The target is a DUF222 domain-containing protein from Micromonosporaceae.

Target sequence: MTYLRGEALMPANVLHQPRVAFDAARTLVDVCAADDIFAWYGDQLAAVLGPSYQRDLLATRTELTRSQRVDIRNIETGKWRVKLEDVLRTRADIAERLHHLTQSATTRLARE

Starting binder: NEDEEEEEEEEELEERLIELDDMFERLYEYKLSGNTRKGIEIVLEIVAKILELEKNTKNYEAASMYWIYLLIFIKYYFLEQ

The two are predicted to dock like this:
């Protein structure tokens, strides 16, 4: 059963954009470890933000696998958070789409 | 009532994190304006706020994320671009 939250249906101008970016970054890093949804998420990310973001996602998954740092997940989350905040500063119109993608990914992660 | 206490603690944590996020927005604005003095002042305020978060909530994971985020933020916006 999916929880219903008012934020899921709010217009982009009522969303707290830094929280949208942070939630998306955390979820993105979690998706990198979920083989069964990774390709779907990458395609959706490219549709929302462009194909360069899908390439960056692949690089993140590689780094999460290769790195021996205990804090690598926090580092990759921070990098994505800054990247996503930056894009939302100039393309606020995509905040709702990014929020919805994050919710969809969270739901898939819980089911799988 | 334990469920209400946990819900209140989560709301207080979230409010602190939103306040902290808003401080990062001000830092970004000072970067755009080239106001280095105010940029340094807000970085010091962010440092103090993260320490306050650690002390008041004991959420060391959240504090650690914000320390790392601060460094990445500065690197990205002030050093690399």
């Amino acid at each position: 059963m999916t929880y219903l939250r008012g934020e899921a249906l709010m217009p982009a101008n009522v969303l707290h954009q830094p929280r949208v970016a942070f939630d998306a970054a955390r979820t993105l890093v979690d998706v990198c470890a979920a083989d069964d949804i990774f390709a779907w998420y990458g395609d959706q990310l490219a549709a929302v933000l462009g194909p360069s973001y899908q390439r960056d996602l692949l690089a993140t998954r590689t780094e999460l696998t290769r790195s021996q740092r205990v804090d690598i997940r926090n580092i990759e989350t921070g990098k994505w958070r800054v990247k996503l905040e930056d894009v939302l500063r100039t393309r606020a119109d995509i905040a709702e789409r990014l929020h919805h993608l994050t919710q969809s990914a969270t739901t898939r992660l819980a089911r799988e | 009532n334990e469920d209400e206490e946990e819900e209140e603690e989560e709301e207080e944590l979230e409010e602190r994190l939103i306040e902290l996020d808003d401080m990062f927005e001000r830092l970004y604005e000072y970067k755009l304006s080239g106001n280095t003095r105010k940029g340094i002042e807000i970085v010091l305020e962010i440092v103090a706020k993260i320490l306050e978060l650690e002390k008041n909530t004991k959420n060391y994971e959240a504090a650690s994320m914000y320390w790392i985020y601060l460094l990445i933020f500065i690197k990205y916006y002030f050093l690399e671009q």

All structures and outcomes here are computed, and none has been checked by experiment.

## Mutant 1

The binder takes two edits in its third helix, I to T at position 68 and Y to K at position 76. I68 lies against target D71, N74 and I75, while Y76 touches target V82 and hydrogen-bonds to D86.

Predicted affinity increases, and this mutant becomes the running best. T68 still meets target N74 and I75, and K76 keeps the V82 contact while forming a salt bridge with D86. That charge pairing may help, though neither edit is tested alone.

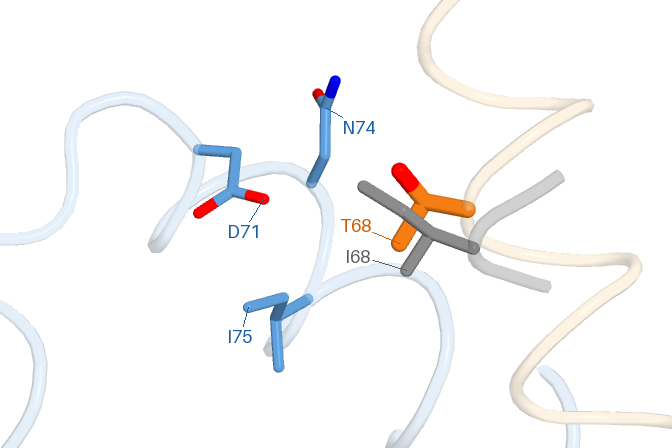
I to T at position 68, with the old side chain gray, the new one orange, and target D71, N74 and I75 blue. Throughout, dashed lines are the polar contacts of just the one model drawn; the text follows the consensus of the predictions, so the two can differ.

## Mutant 2

The edits are I to S at position 18, E to V at 61, M to A at 65 and K to E at 76. I18 touches target H16 and R19, M65 meets target F22 and R26, and K76 pairs with target D86. E61 has no stable partner.

The calculation strongly disfavors the set and cannot place the binder reliably. Likely causes are the shorter side chains at 18 and 65 and an acid facing target D86.

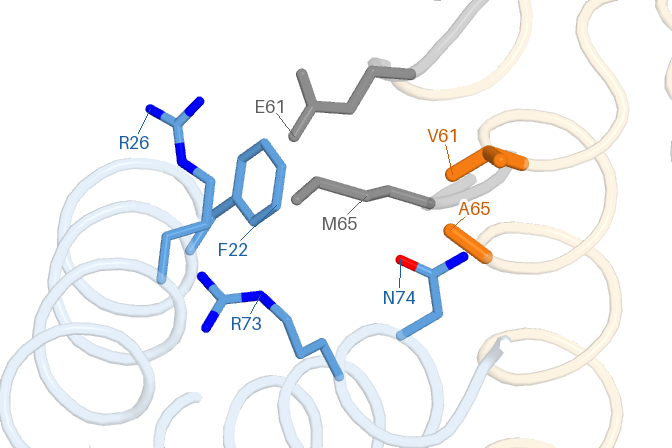
M to A at position 65 and E to V at 61, with target F22, R26, R73 and N74.

## Mutant 3

This mutant changes E to Q at position 10, which has no lasting contact, and T to G at 68, which touches target N74 and I75.

Predicted affinity is lower. G68 only grazes the target, and the binder's first helix loses contacts with target H16 and R19. Removing the threonine side chain may loosen the fit in this particular background.

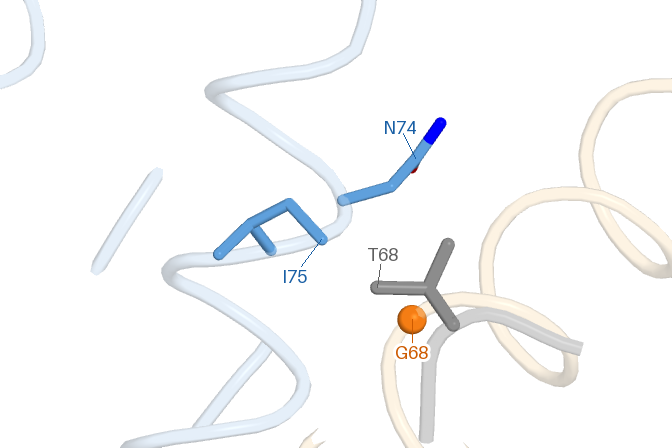
T to G at position 68, with target N74 and I75.

## Mutant 4

Here the edits are E to R at position 11, E to Y at 15, Y to F at 28 and S to Y at 64. Neither glutamate holds the target, Y28 rests against target R89, and S64 hydrogen-bonds to target N74.

The combination is predicted to be damaging. F28 keeps its contact, and Y64 touches target N74 and hydrogen-bonds to D71, so the contacts do not explain the decline.

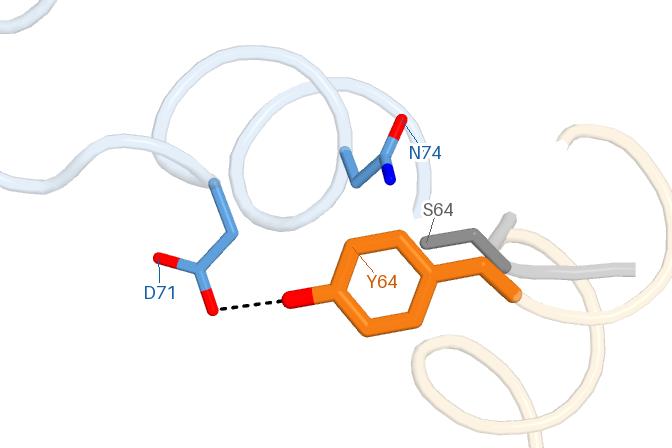
S to Y at position 64, with target D71 and N74.

## Mutant 5

E to Y at position 15 now comes with D to Y at 21 and K to Q at 76. E15 has no regular partner, but D21 forms salt bridges with target R19 and R81, as K76 does with target D86.

Predicted affinity decreases sharply, and no dependable binding arrangement emerges. Neutral replacements cannot keep those salt bridges, which probably contributes.

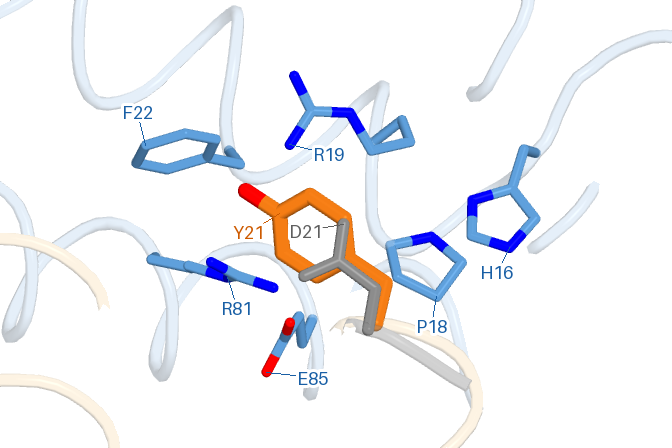
D to Y at position 21, overlaid on the running best's pose, with target P18, R19 and R81.

## Mutant 6

The edits are E to Q at position 14, E to P at 15 and Y to H at 69. Only Y69 engages the target consistently, lying against R81 and V82 and hydrogen-bonding to E85.

This mutant is heavily disfavored by the calculation. H69 retains target R81 and E85 but loses V82. The smaller ring may cover less hydrophobic surface, and proline may disrupt the binder's first helix.

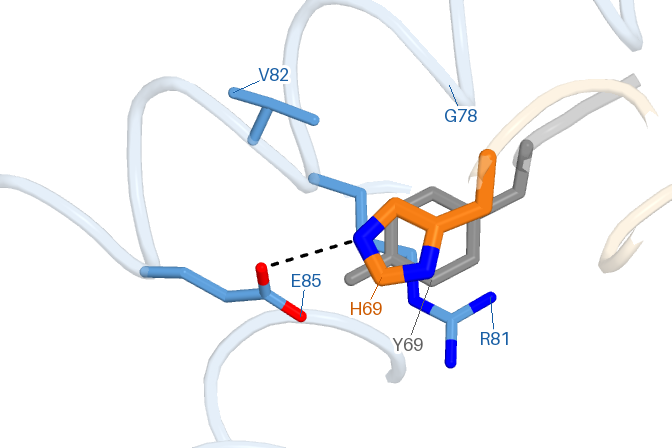
Y to H at position 69, with target R81, V82 and E85.

## Mutant 7

This set is E to K at position 15, I to Y at 18, V to I at 43 and I to L at 50. Of these, only I18 reliably meets the target, at H16 and R19.

The edits are predicted to be tolerated, with essentially no change, so mutant 1 remains the running best. Y18 hydrogen-bonds to target H16, but lost contacts with target P18 and R19 may offset that.

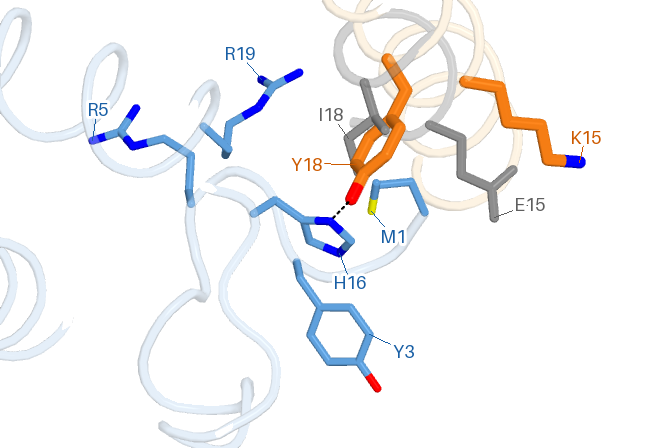
I to Y at position 18 and E to K at 15, with target residues including H16 and R19.

## Mutant 8

M to V at position 65 is paired with Y to Q at 69. M65 contacts target F22 and R26, and Y69 spans target R81, V82 and E85.

Predicted affinity is much lower, and the binder's placement is uncertain. Losing the aromatic ring is a plausible cause, as is valine's shorter reach and poorer fit in helices.

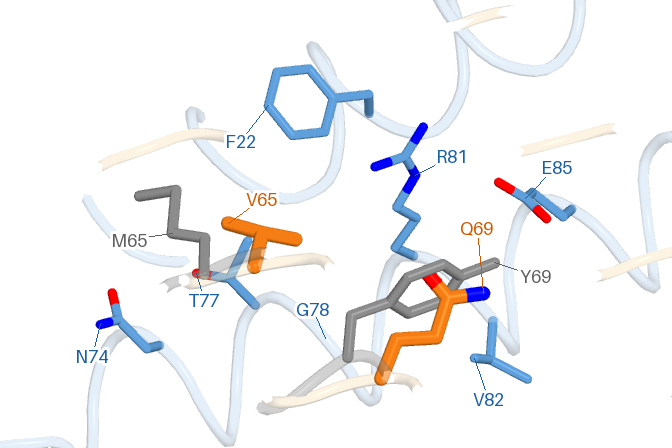
Y to Q at position 69 and M to V at 65, with target F22, R81, V82 and E85.

## Mutant 9

The edits are E to N at position 11, E to A at 25, Y to E at 69 and I to L at 72. E11 has no stable partner, E25 pairs with target R89, Y69 hydrogen-bonds to target E85, and I72 sits against target I75, G78 and K79.

The set is predicted to be severely damaging and yields no trustworthy complex. Binder E69 would face target E85, so repulsion may add to the loss of a ring and a salt bridge.

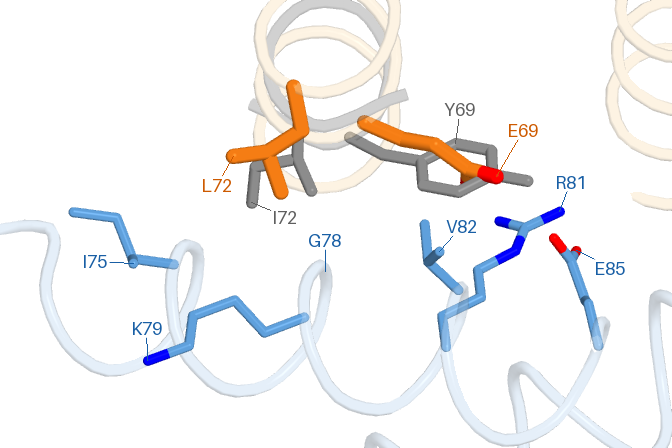
Y to E at position 69 and I to L at 72, overlaid on the running best's pose, with target I75, G78, V82 and E85.

## Mutant 10

This mutant changes A to T at position 62, S to G at 64 and M to E at 65. A62 makes no lasting contact, S64 hydrogen-bonds to target N74, and M65 touches target F22 and R26.

The calculation favors it, making it the running best. E65 still meets target F22 and adds salt bridges with R26 and R73, while T62 and G64 only brush the target. Placing an acid between two arginines is the likeliest benefit, though it is not isolated.

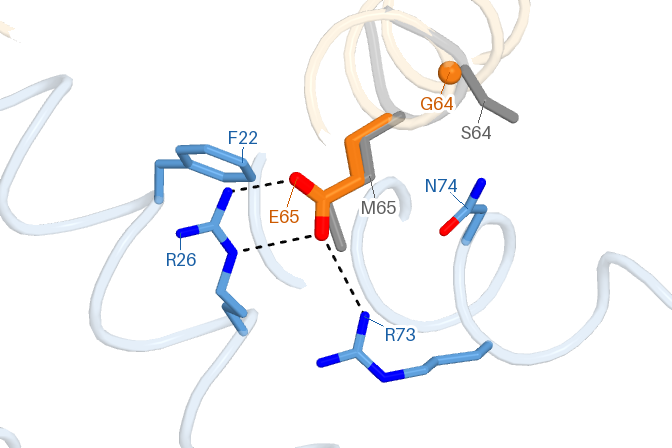
M to E at position 65 and S to G at 64, with target F22, R26, R73 and N74.

## Mutant 11

The edits are L to W at position 17, Y to W at 28 and T to Q at 68. L17 touches target R19, Y28 target R89, and T68 target N74 and I75.

Predicted affinity decreases steeply. W28 spreads over target V82, E85, D86 and R89, and Q68 keeps the old contacts, but binder positions 17, 18 and 21 lose contacts around target H16, P18 and R19. The added bulk may unseat that part of the first helix.

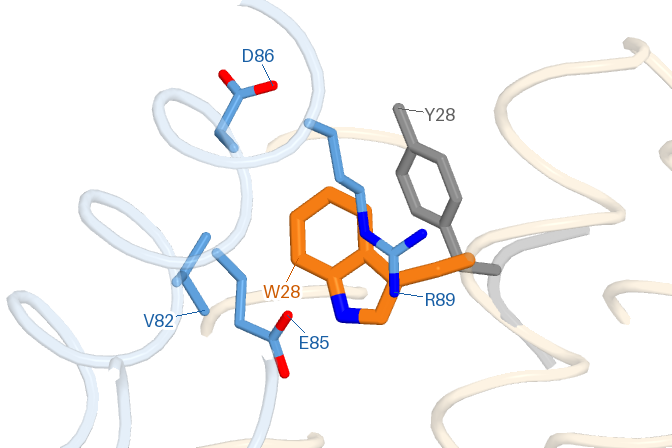
Y to W at position 28, with target V82, E85, D86 and R89.

## Mutant 12

L to Y at position 17 accompanies Y to A at 66. Both old residues contact target R19, and Y66 also lies against target F22 and R81.

The pair is strongly disfavored by the calculation. Y17 reaches target F22 and R26, but A66 holds nothing, I18 loses its contacts, and E65 loses its bridge to target R73. Alanine probably leaves a gap that Y17 cannot make up for.

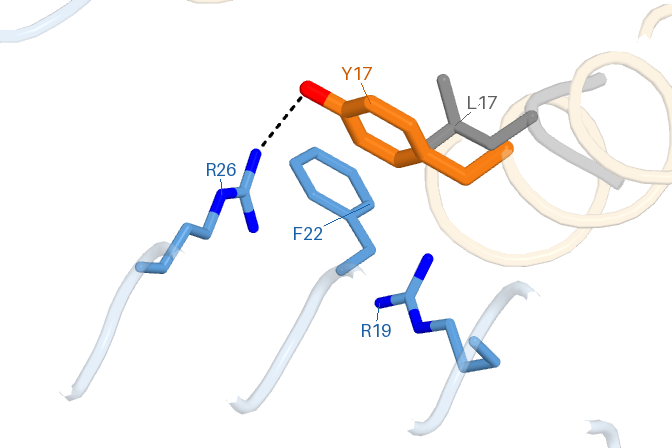
L to Y at position 17, with target R19, F22 and R26.

## Mutant 13

The edits are E to Q at position 10, I to L at 50, E to K at 61 and Y to E at 66. E10 and I50 lack stable target contacts, E61 grazes target R73, and Y66 meets target R19, F22 and R81.

Predicted affinity is higher, and all four edits pass into the running best. E66 forms salt bridges with target R19 and R81, which may outweigh both the lost ring and K61's like charge near target R73.

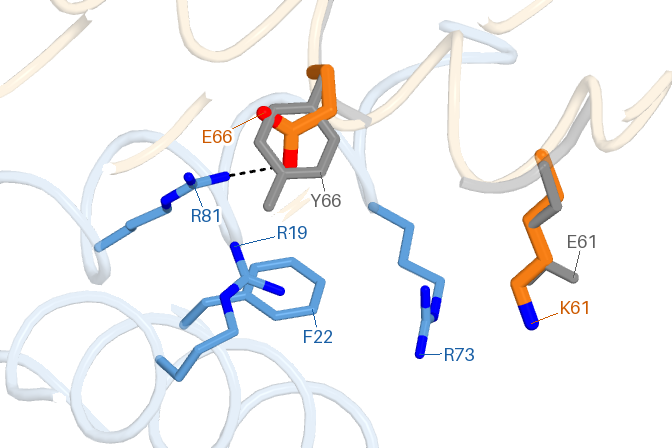
Y to E at position 66 and E to K at 61, with target R19, F22, R73 and R81.

## Mutant 14

E to Y at position 66 is combined with T to G at 68. E66 bridges target R19 and R81, and T68 touches target N74 and I75.

The pair is predicted to be advantageous and gives a new running best. Y66 meets target F22 and hydrogen-bonds to R81, while G68 skims target N74 and G78. Binder E14 now pairs with target R19, and E65 settles against target R26 and T77. Glycine may allow better seating here, and the contrast with mutant 3 suggests that its effect depends on its neighbors.

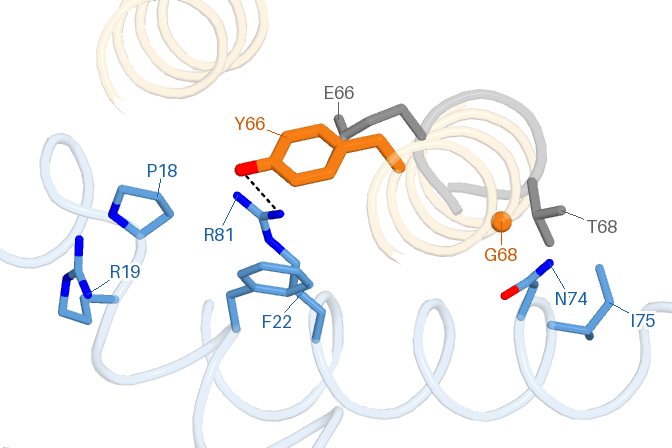
E to Y at position 66 and T to G at 68, with target R19, F22, N74, I75 and R81.

## Mutant 15

The edits are E to Q at position 65 and Y to I at 77. E65 bridges target R26 and R73, while Y77 touches target V82 and hydrogen-bonds to D86 and R89.

Predicted affinity is far lower, and the binder shifts. Q65 touches target F22 and R26 without salt bridges, and I77 has no firm contact. Both losses probably weaken the anchoring of the third helix.

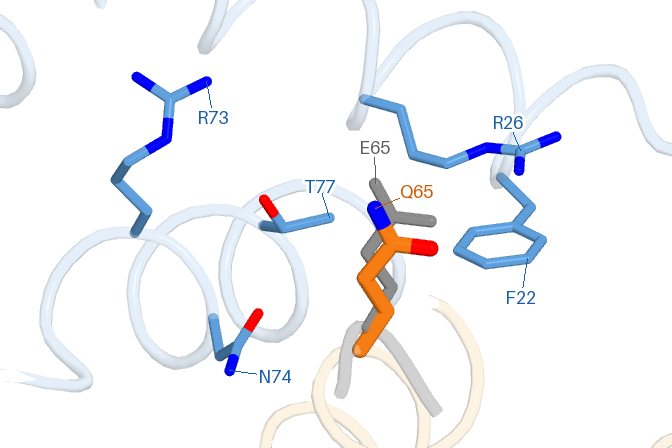
E to Q at position 65, with target F22, R26, R73 and T77.

## Mutant 16

This mutant changes E to K at position 65, Y to F at 69, F to L at 73 and Y to F at 77. E65 pairs with target R26 and R73, F73 grazes target V82, and the tyrosines hydrogen-bond to target E85, D86 and R89.

The calculation heavily disfavors it and finds no convincing placement. Lysine likely repels the arginines, and phenylalanine lacks the hydroxyl for those hydrogen bonds.

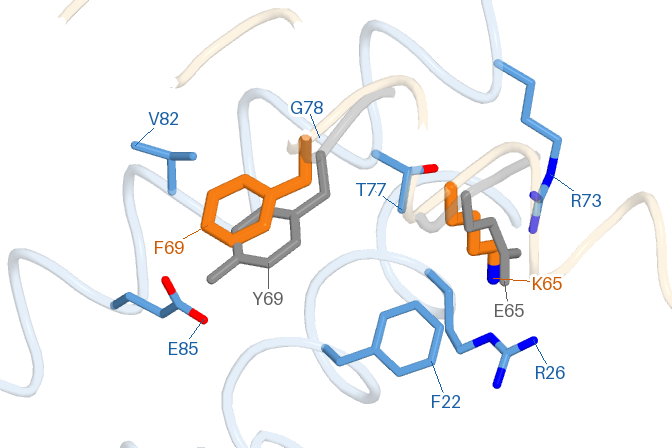
E to K at position 65 and Y to F at 69, overlaid on the running best's pose, with target R26, R73, V82 and E85.

## Mutant 17

The edits are Y to F at position 28, G to W at 68 and Y to K at 77. Y28 rests on target R89, G68 skims target N74 and G78, and Y77 engages target V82, D86 and R89.

They are predicted to be highly damaging, leaving the binding geometry unresolved. Tryptophan may crowd the target helix, and lysine may be repelled by target R89.

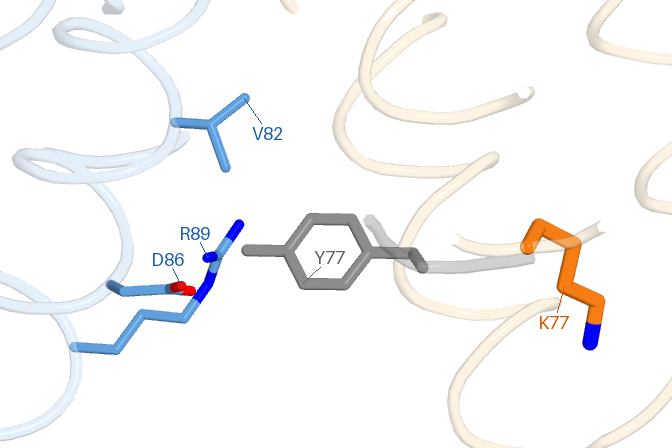
Y to K at position 77, overlaid on the running best's pose, with target V82, D86 and R89.

## What the predictions favor

Mutant 14 is the best overall, with predicted affinity far above that of the start.

Its sequence: NEDEEEEEEQEELEERLIELDDMFERLYEYKLSGNTRKGIEIVLEIVAKLLELEKNTKNYKTAGEYWGYLLIFIKKYFLEQ

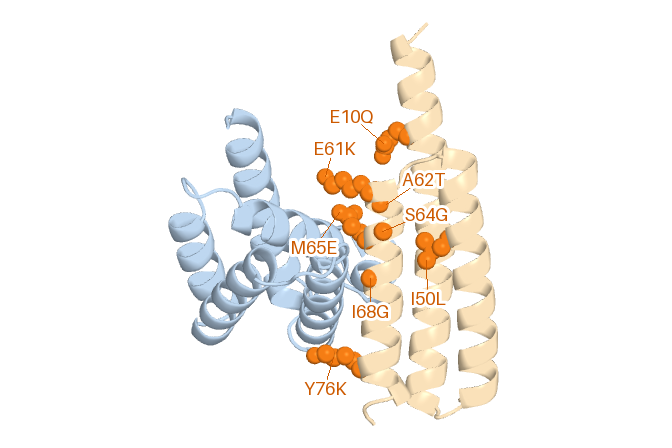
The final complex, with the target pale blue, the binder pale orange, and side chains that differ from the start as orange spheres.

The binder's third helix carries most of the modelled interface. The predictions favor glutamate at 65 between target R26 and R73, and tyrosines at 69 and 77 that cover target V82 and hydrogen-bond to E85, D86 and R89. Position 66 accepts tyrosine or glutamate against target R81. Isoleucine at 72, lysine at 76 and a small residue at 68 complete this face. On the first helix, acids at 14 and 21 pair with target R19 and R81, and Y28 rests against target R89.

The calculation disfavors mutants that replace the tyrosines at 69 or 77, remove the acid at 21 or 65, put an acid at 76, cut 66 to alanine, add bulk at 17 or 68, or place proline in the first helix. These edits all come in combinations, so each position's share remains an inference.